E130 is the residue to know at this site. It is an acid on a target helix, surrounded by greasier neighbors such as I126, L127 and I131, so a binder has to satisfy a negative charge and an oily surface at the same time. Close by are the basic residues R37 and K112, the aromatic F35, and the small polar pair S133 and S134.

The target is an HTH hxlR-type domain-containing protein from Nitrosomonadaceae; proteins with this fold are typically DNA-binding transcription regulators. The binder is a nanobody, a single antibody domain that touches its target mainly through three loops, CDR1, CDR2 and CDR3. Both chains are numbered sequentially, not by an antibody scheme.

Target sequence: MDKQDQIYRSLCPVSCALDILGDKWTLLVLRDIIFMRKRYFREFLVSSEKIASNILSDRLKKLEAADIILRRQDPHNERRIIYAVTEKGLDLIPTILELLRWGAKYEVENSKHDELIRQFDLNPQILIAEIRSSLLIGRI

Starting binder sequence: EVQLVESGGGLVQAGGSLGLSCSASGLIFEEYLFGWYRQAPGKQREFVARIRDNGIIVYADTVKGRFTISRDNAKNTVYLQMNSLKPEDTAVYYCSSSKDFVDMYWGQGTLVTVSS

Backbone model:
Amino acid sequence: MDKQDQIYRSLCPVSCALDILGDKWTLLVLRDIIFMRKRYFREFLVSSEKIASNILSDRLKKLEAADIILRRQDPHNERRIIYAVTEKGLDLIPTILELLRWGAKYEVENSKHDELIRQFDLNPQILIAEIRSSLLIGRI
Amino acid sequence: EVQLVESGGGLVQAGGSLGLSCSASGLIFEEYLFGWYRQAPGKQREFVARIRDNGIIVYADTVKGRFTISRDNAKNTVYLQMNSLKPEDTAVYYCSSSKDFVDMYWGQGTLVTVSS
Repeated sequence: MDKQDQIYRSLCPVSCALDILGDKWTLLVLRDIIFMRKRYFREFLVSSEKIASNILSDRLKKLEAADIILRRQDPHNERRIIYAVTEKGLDLIPTILELLRWGAKYEVENSKHDELIRQFDLNPQILIAEIRSSLLIGRI
Repeated sequence: EVQLVESGGGLVQAGGSLGLSCSASGLIFEEYLFGWYRQAPGKQREFVARIRDNGIIVYADTVKGRFTISRDNAKNTVYLQMNSLKPEDTAVYYCSSSKDFVDMYWGQGTLVTVSS
């Protein structure tokens, strides 16, 4: 029995990615970790989209099981758990940026992200590298 | 309220140097990234340089090797040292700040004129 029968609806990589990421909450949690620097469970709950706590808990577990995020004790407060993005998760930075660009082009006018999108339009590789490096350094 | 105030603009001959500074207030300085942008007459505002809260620096290709951005957290001040200036560097220079690339704050700008 191969992995196709156990895990995925098909061998299409887009379909496989959606089996992990393909709901309205999972990529927003990643957006919050990567671009809004949210680290604590309570911070994710105050998102503008108003995610319910049981849904948030489930999506964080799913992302951790997929090795997209990890959880650890806060080094400055042992009672708190912090969430951080893995190398696998960092590879989703361009994916989220492309969703932002597409949404801003076709679906909504919102000036909050205009400079991020402009920087992505001007030199995508420099922006991606900067964001990636800033998150890797902060993990120490 | 967040306020960014640029200073140091002026007239300089091509090949010369000029230092700009940006004083920031109304924010926790150490938590913000700061940048410099410029706008020449009739052109769109363009990115020049930025420095993150953790010290990571990014330059536009057009200024790399000639301009140096730095920050002094004790003085809540960001600097742009501009060397080997060219007439095409003539622009109004704006200080900028954001937390995580969202909701940009802008200064009023300082004019830099590079004569040939």

In the starting model, the binder's R50 and R52, both in CDR2, form salt bridges with the target's E130. I56 and V58, also in CDR2, lie along the same helix. In CDR3, F101 reaches L116 and L127, V102 sits against K112 and H113, and D103 pairs with K112 through the backbone. Y37, in the framework, hydrogen-bonds to E115 and Q119.

Nobody has tested these proteins at the bench: the structures and the outcomes below are both computed by a model, not measured. Each step makes one edit to the baseline, the best design so far, and the edit is kept only if the prediction improves.

## Step 1: D103->S

What does D103->S do to the binder's affinity for the target?

Prediction: it lowers it. The baseline stays as it was.

D103 sits in CDR3, where it rests against the target's K112 and shares a backbone-to-backbone hydrogen bond with it. With serine, the model no longer places this residue reliably. A likely reason is charge: aspartate's negative charge suits a lysine neighbor, and serine has none to offer.

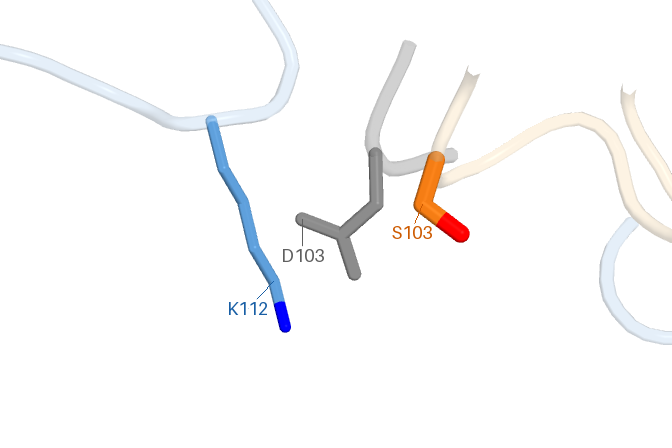
D103->S in close-up, with the old side chain in gray, the new one in orange and the target's K112 in blue. In every panel, a dashed line is a polar contact in that particular model; only those that persist from model to model count as bonds in the text.

## Step 2: F101->W

Does F101->W render the binder less effective at binding the target?

Prediction: yes, less effective. F101 stays in the baseline.

F101 is a CDR3 residue whose ring lies against the target's L116 and L127, a natural match of greasy surfaces. Tryptophan is also aromatic, but it is larger, and the model cannot settle on a position for it. The extra bulk may be hard to accommodate with the surrounding residues as they are here.

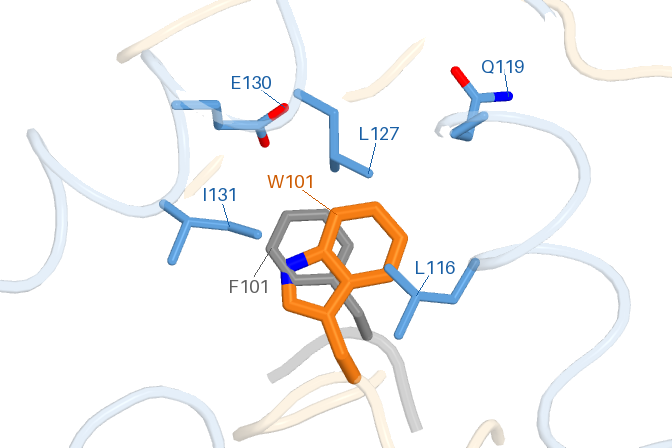
F101->W beside the target's L116, Q119, L127, E130 and I131.

## Step 3: K99->E

Does binding rise after K99->E?

Prediction: no, it falls. The baseline is unchanged.

K99 opens the part of CDR3 that faces the target, yet it has no steady contact there in the baseline. The edit turns a positive side chain into a negative one, and the glutamate's placement is uncertain. The contacts do not explain this drop. It is a reminder that a residue can matter to a prediction without visibly touching the target.

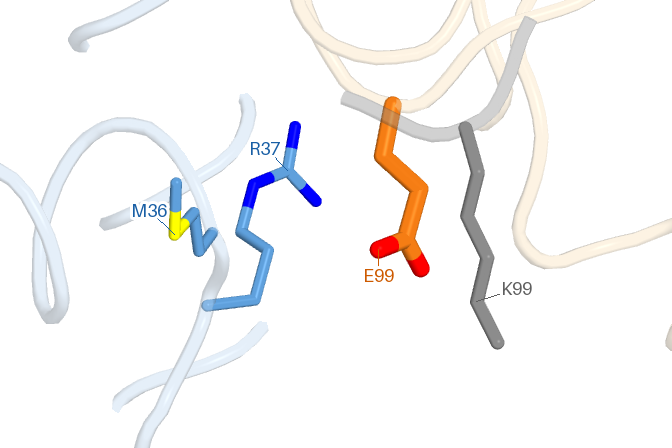
K99->E near the target's M36 and R37.

## Step 4: V58->I

What does V58->I do to the binder's predicted affinity?

Prediction: it lowers it. Valine stays.

V58 is at the far end of CDR2, against the target's E130. Isoleucine is the gentlest of edits, equally greasy and only one carbon larger, but the model gives no dependable position for it. Since so little else changes, the added size is the likeliest problem, which would suggest a snug fit around this residue.

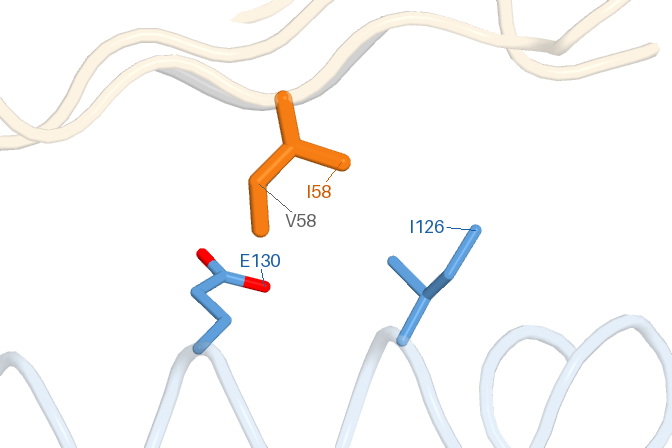
V58->I laid onto the earlier design's pose, near the target's I126 and E130.

## Step 5: I56->Y

Does I56->Y make the binder less effective against the target?

Prediction: no, more effective. Y56 joins the baseline.

I56, in CDR2, lies against the target's S133, S134 and I137. Tyrosine shifts that contact to E130 and S133. Around it, N54 gains a hydrogen bond to the backbone of S133, R50 now touches Q119, and V58 reaches I126. There are costs too: Y37 loses its hydrogen bond to Q119, and D103 loses its backbone pairing with K112. A plausible reading is that tyrosine, both aromatic and polar, suits this mixed surface better than a purely greasy side chain.

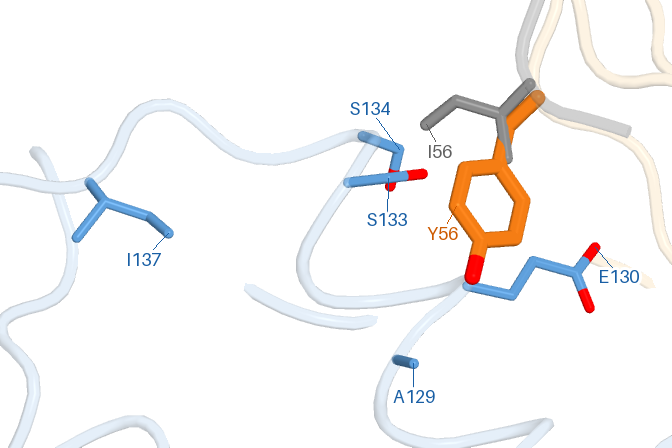
I56->Y against the target's A129, E130, S133, S134 and I137.

## Step 6: V58->A

Does binding rise after V58->A?

Prediction: no, it falls, and by a large margin. The baseline keeps V58.

V58 now touches both I126 and E130 on the target. Alanine keeps the greasy character but is much smaller, and its position in the model is not trustworthy. The likely loss is contact area, because alanine is too short to fill the space valine occupies.

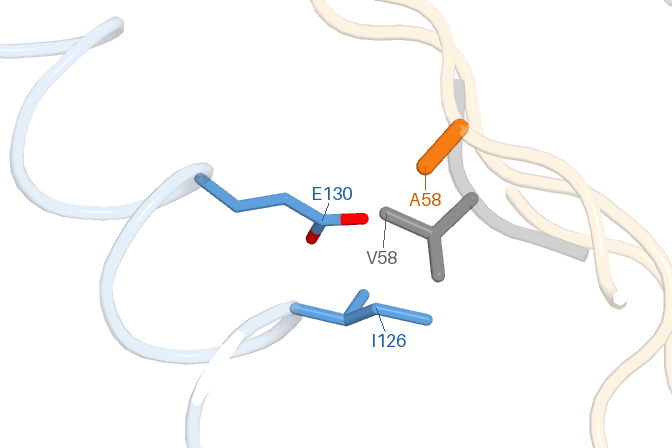
V58->A near the target's I126 and E130.

## Step 7: Y56->S

What does Y56->S do to the binder's affinity for the target?

Prediction: it lowers it sharply. Y56 remains in the baseline.

The CDR2 tyrosine covers the target's E130 and S133. Serine keeps a hydroxyl group but drops the whole ring, and the model cannot place it with confidence. That suggests the hydroxyl alone is not enough and the ring's surface is needed.

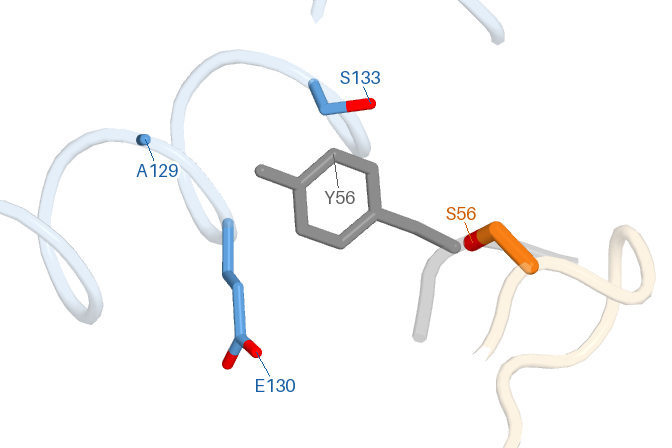
Y56->S beside the target's A129, E130 and S133.

## Step 8: L33->F

Does L33->F render the binder less effective?

Prediction: no, more effective. F33 is carried forward.

L33 is in CDR1 and has no steady contact with the target. Phenylalanine in its place rests on R37. CDR3 changes as well: F101 gains a backbone-to-backbone hydrogen bond with F35 and new contact with F35 and I131. In exchange, D100 gives up its salt bridge with R37 and its contact with F35, while R52 is no longer crowded against R37, a residue of like charge. The larger, aromatic side chain probably helps by covering target surface that leucine leaves untouched.

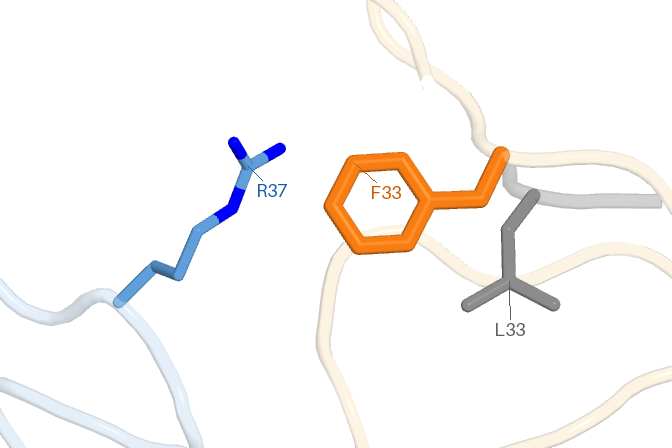
L33->F at the target's R37.

## Step 9: V58->S

Does predicted binding rise after V58->S?

Prediction: no, it falls steeply. V58 stays.

In this baseline, V58 lies against the target's I126. Serine is smaller than valine and polar, and its modelled position is unreliable. A polar group is a poor partner for isoleucine, so the loss of both size and greasiness probably counts against it.

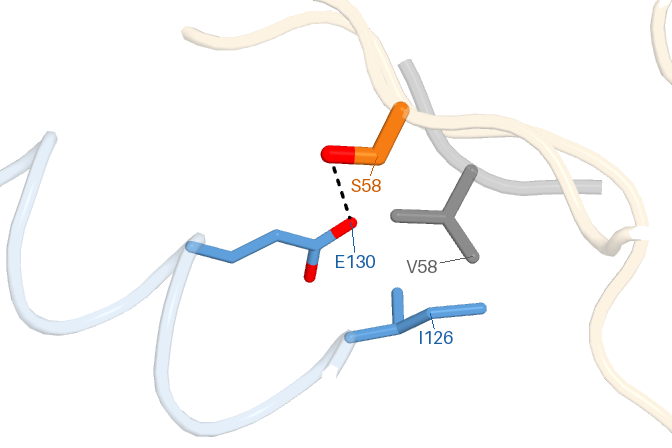
V58->S near the target's I126 and E130.

## Step 10: F101->W

What does F101->W do to the binder's affinity, now that Y56 and F33 are in place?

Prediction: it lowers it. F101 stays in the baseline.

This time the tryptophan is placed clearly. It keeps F101's backbone pairing with F35 and its contacts with F35, E130, I131 and S134, then adds R37, L127 and a hydrogen bond to S134. The losses are in CDR2: R50 lets go of Q119, and R52 gives up its salt bridge with E130 for hydrogen bonds to S133 and to the backbone of E130. The larger ring may gain its contacts at the expense of the neighboring arginines.

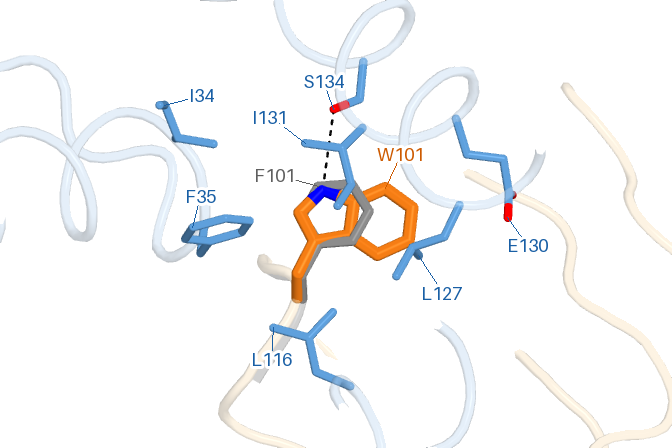
F101->W among the target's I34, F35, L116, L127, E130, I131 and S134.

## Step 11: V102->Q

Does V102->Q render the binder less effective at binding the target?

Prediction: yes, far less effective. The baseline keeps V102.

V102, in CDR3, nestles against the target's M36, K112 and H113. Glutamine is longer and polar, and the model finds no reliable place for it. Valine's compact, greasy side chain is a natural partner for M36, and a polar amide probably gives up that match.

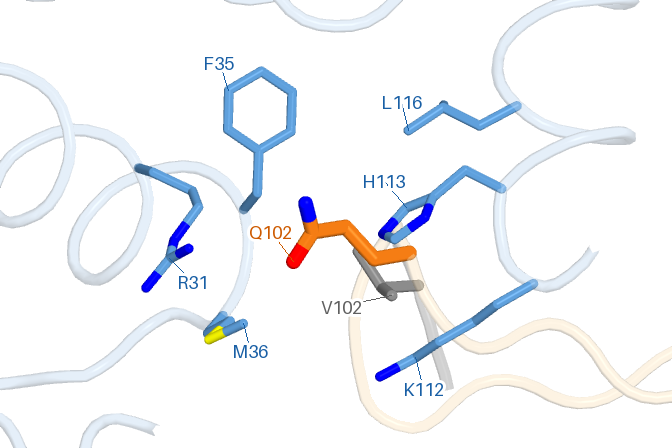
V102->Q near the target's R31, F35, M36, K112, H113 and L116.

## Step 12: Y56->A

Does binding rise after Y56->A?

Prediction: no, it falls by a wide margin. Y56 stays.

The tyrosine still lies over the target's E130 and S133. Alanine removes both the ring and the hydroxyl, leaving a stub whose placement is in doubt. As with serine at this position, the missing bulk is the simplest explanation.

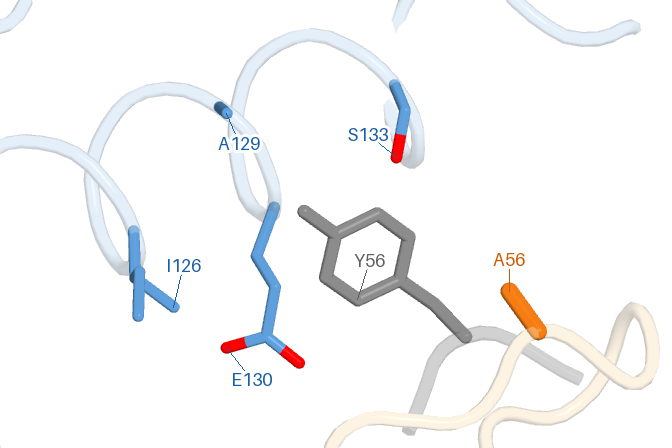
Y56->A beside the target's I126, A129, E130 and S133.

## Step 13: Y56->L

What does Y56->L do to the binder's predicted affinity?

Prediction: it lowers it greatly. The baseline is unchanged.

Leucine restores some of the bulk that alanine lacks, so this edit asks whether greasy volume is enough beside E130 and S133. The model offers no trustworthy position for it. Leucine has neither an aromatic ring nor a polar group, and next to a charged and a polar residue that is probably a handicap.

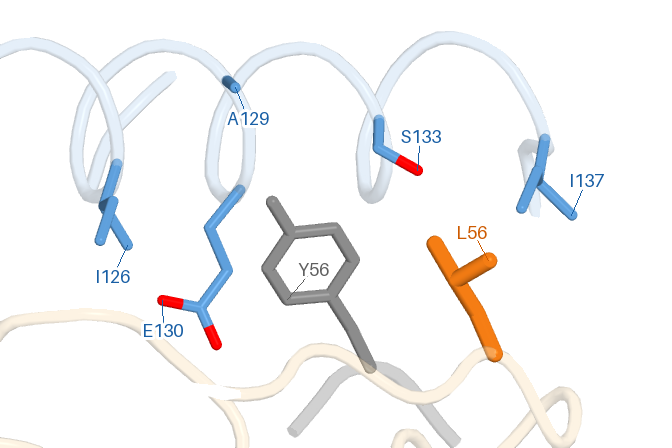
Y56->L near the target's I126, A129, E130, S133 and I137.

## Step 14: Y56->R

Does Y56->R make the binder less effective?

Prediction: yes, far less effective. Y56 holds its place.

On charge alone, arginine looks attractive here, because the target's E130 is negative. Even so, its modelled position is uncertain. Opposite charge evidently does not make up for the lost tyrosine, perhaps because R50 and R52 already supply positive charge to E130.

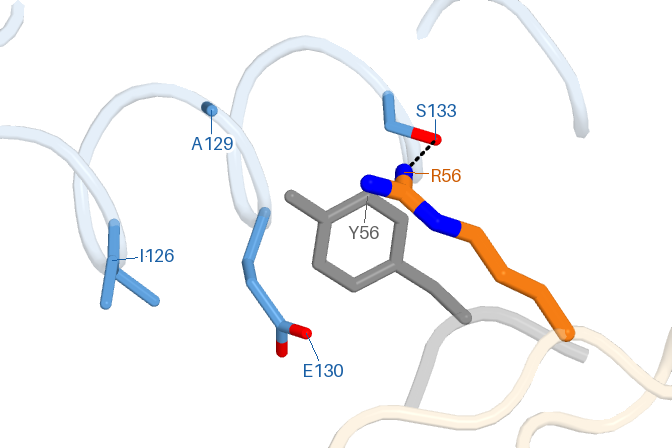
Y56->R beside the target's I126, A129, E130 and S133.

## Step 15: R52->L

Does binding rise after R52->L?

Prediction: yes, it rises. L52 enters the baseline.

R52, in CDR2, forms a salt bridge with the target's E130. Leucine gives that up but still lies against E130 and adds contact with S134. R50 loses its contact with Q119 and some of its contact with E130, though its own salt bridge to E130 remains. One inference is that a second positive charge at E130 is dispensable, so an uncharged side chain costs less here than it might seem.

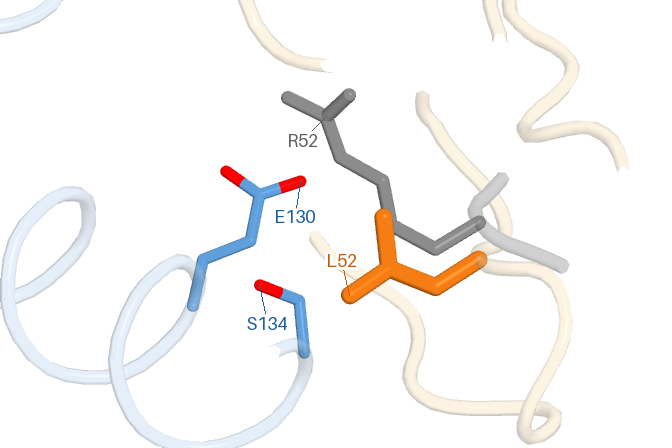
R52->L at the target's E130 and S134.

## Step 16: Y56->D

What does Y56->D do to the binder's affinity for the target?

Prediction: it lowers it severely. Y56 stays in the baseline.

Here the new residue does make a contact, since D56 hydrogen-bonds to the target's S133. But the tyrosine's coverage of E130 and S133 is gone, and an acid now sits in the neighborhood of another acid. The lost ring and the like charge probably outweigh one hydrogen bond.

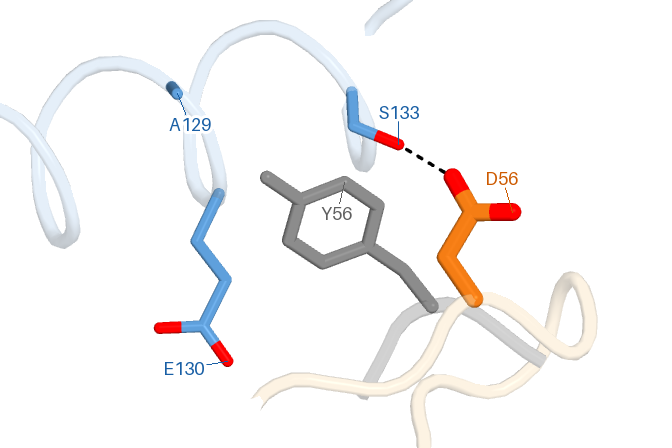
Y56->D beside the target's A129, E130 and S133.

## Step 17: F101->W

Does F101->W render the binder less effective, now that L52 is in place?

Prediction: no, more effective. W101 is carried forward.

The tryptophan keeps the backbone pairing with the target's F35 and the contacts with F35, E130, I131 and S134. It adds L116, L127 and a hydrogen bond to S134. F33 also gains contact with S134, while V102 loses M36. The only difference from the previous baseline given this edit is leucine instead of arginine at 52, so the tryptophan's benefit appears to depend on that neighbor. Without R52, there is no salt bridge at that position for the larger ring to disturb.

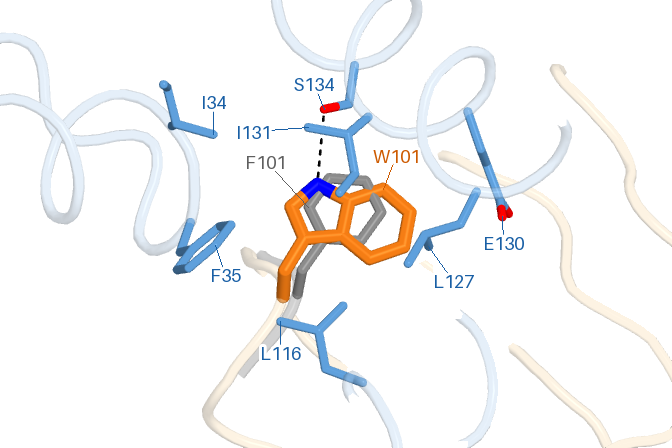
F101->W among the target's I34, F35, L116, L127, E130, I131 and S134.

## Step 18: L52->H

Does binding rise after L52->H?

Prediction: no, it falls. L52 stays.

Histidine keeps leucine's contacts with the target's E130 and S134 and even adds a hydrogen bond to E130. The losses are nearby: F33 comes away from R37 and S134, and N54 loses a hydrogen bond to S133. The new polar contact probably does not repay what its neighbors give up.

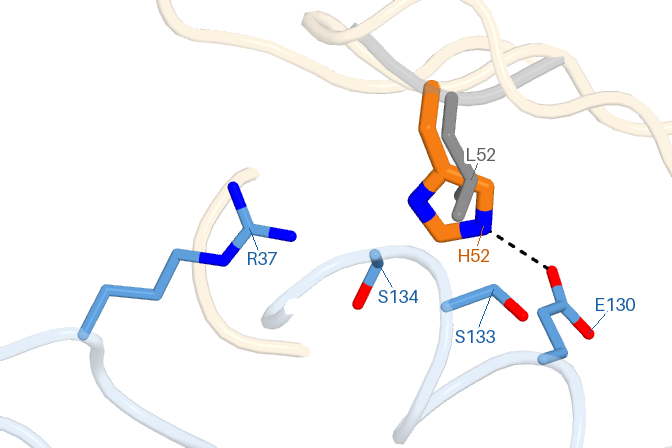
L52->H near the target's R37, E130, S133 and S134.

## The final design

The best design overall is the baseline from step 17, which carries L33->F, R52->L, I56->Y and F101->W. It is predicted to be far better than the starting design, and its interface is modelled with confidence.

Final binder sequence: EVQLVESGGGLVQAGGSLGLSCSASGLIFEEYFFGWYRQAPGKQREFVARILDNGYIVYADTVKGRFTISRDNAKNTVYLQMNSLKPEDTAVYYCSSSKDWVDMYWGQGTLVTVSS

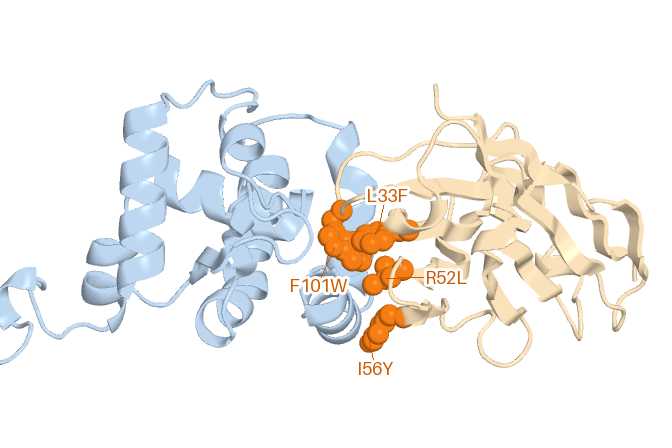
The whole final complex, with the target in pale blue, the binder in pale orange and the side chains that differ from the start as orange spheres.

## What this target wants from a binder

The predictions favor a binder that covers the helix around E130 with well-fitted, mostly uncharged side chains and leaves the charge pairing to a few residues. In the final model, R50 pairs with E130, D53 with R37, and D103 with K112.

Position 56 gives the clearest lesson. Tyrosine is favored over the original isoleucine, and serine, alanine, leucine, arginine and aspartate are all predicted to be far worse. Neither bulk, charge nor a hydroxyl is enough alone; an aromatic ring with a polar group is what works here.

Position 58 favors valine. Alanine and serine cost a great deal, and isoleucine also falls short, though it was tried only before Y56 was in place.

Position 52 favors leucine over both arginine and histidine, so a polar or charged contact with E130 is not automatically an advantage. Position 101 wants a large aromatic, but which one depends on its surroundings: tryptophan is predicted to help only once L52 is present.

At 33, phenylalanine is favored over leucine, the only comparison made. At 102, keep the compact, greasy valine and avoid glutamine. At 103, keep the acid facing K112. At 99, keep lysine rather than glutamate, although the contacts do not show why.

The wider lesson is to retest a promising edit when its neighbors change, and to judge a new contact by what the rest of the interface gives up for it.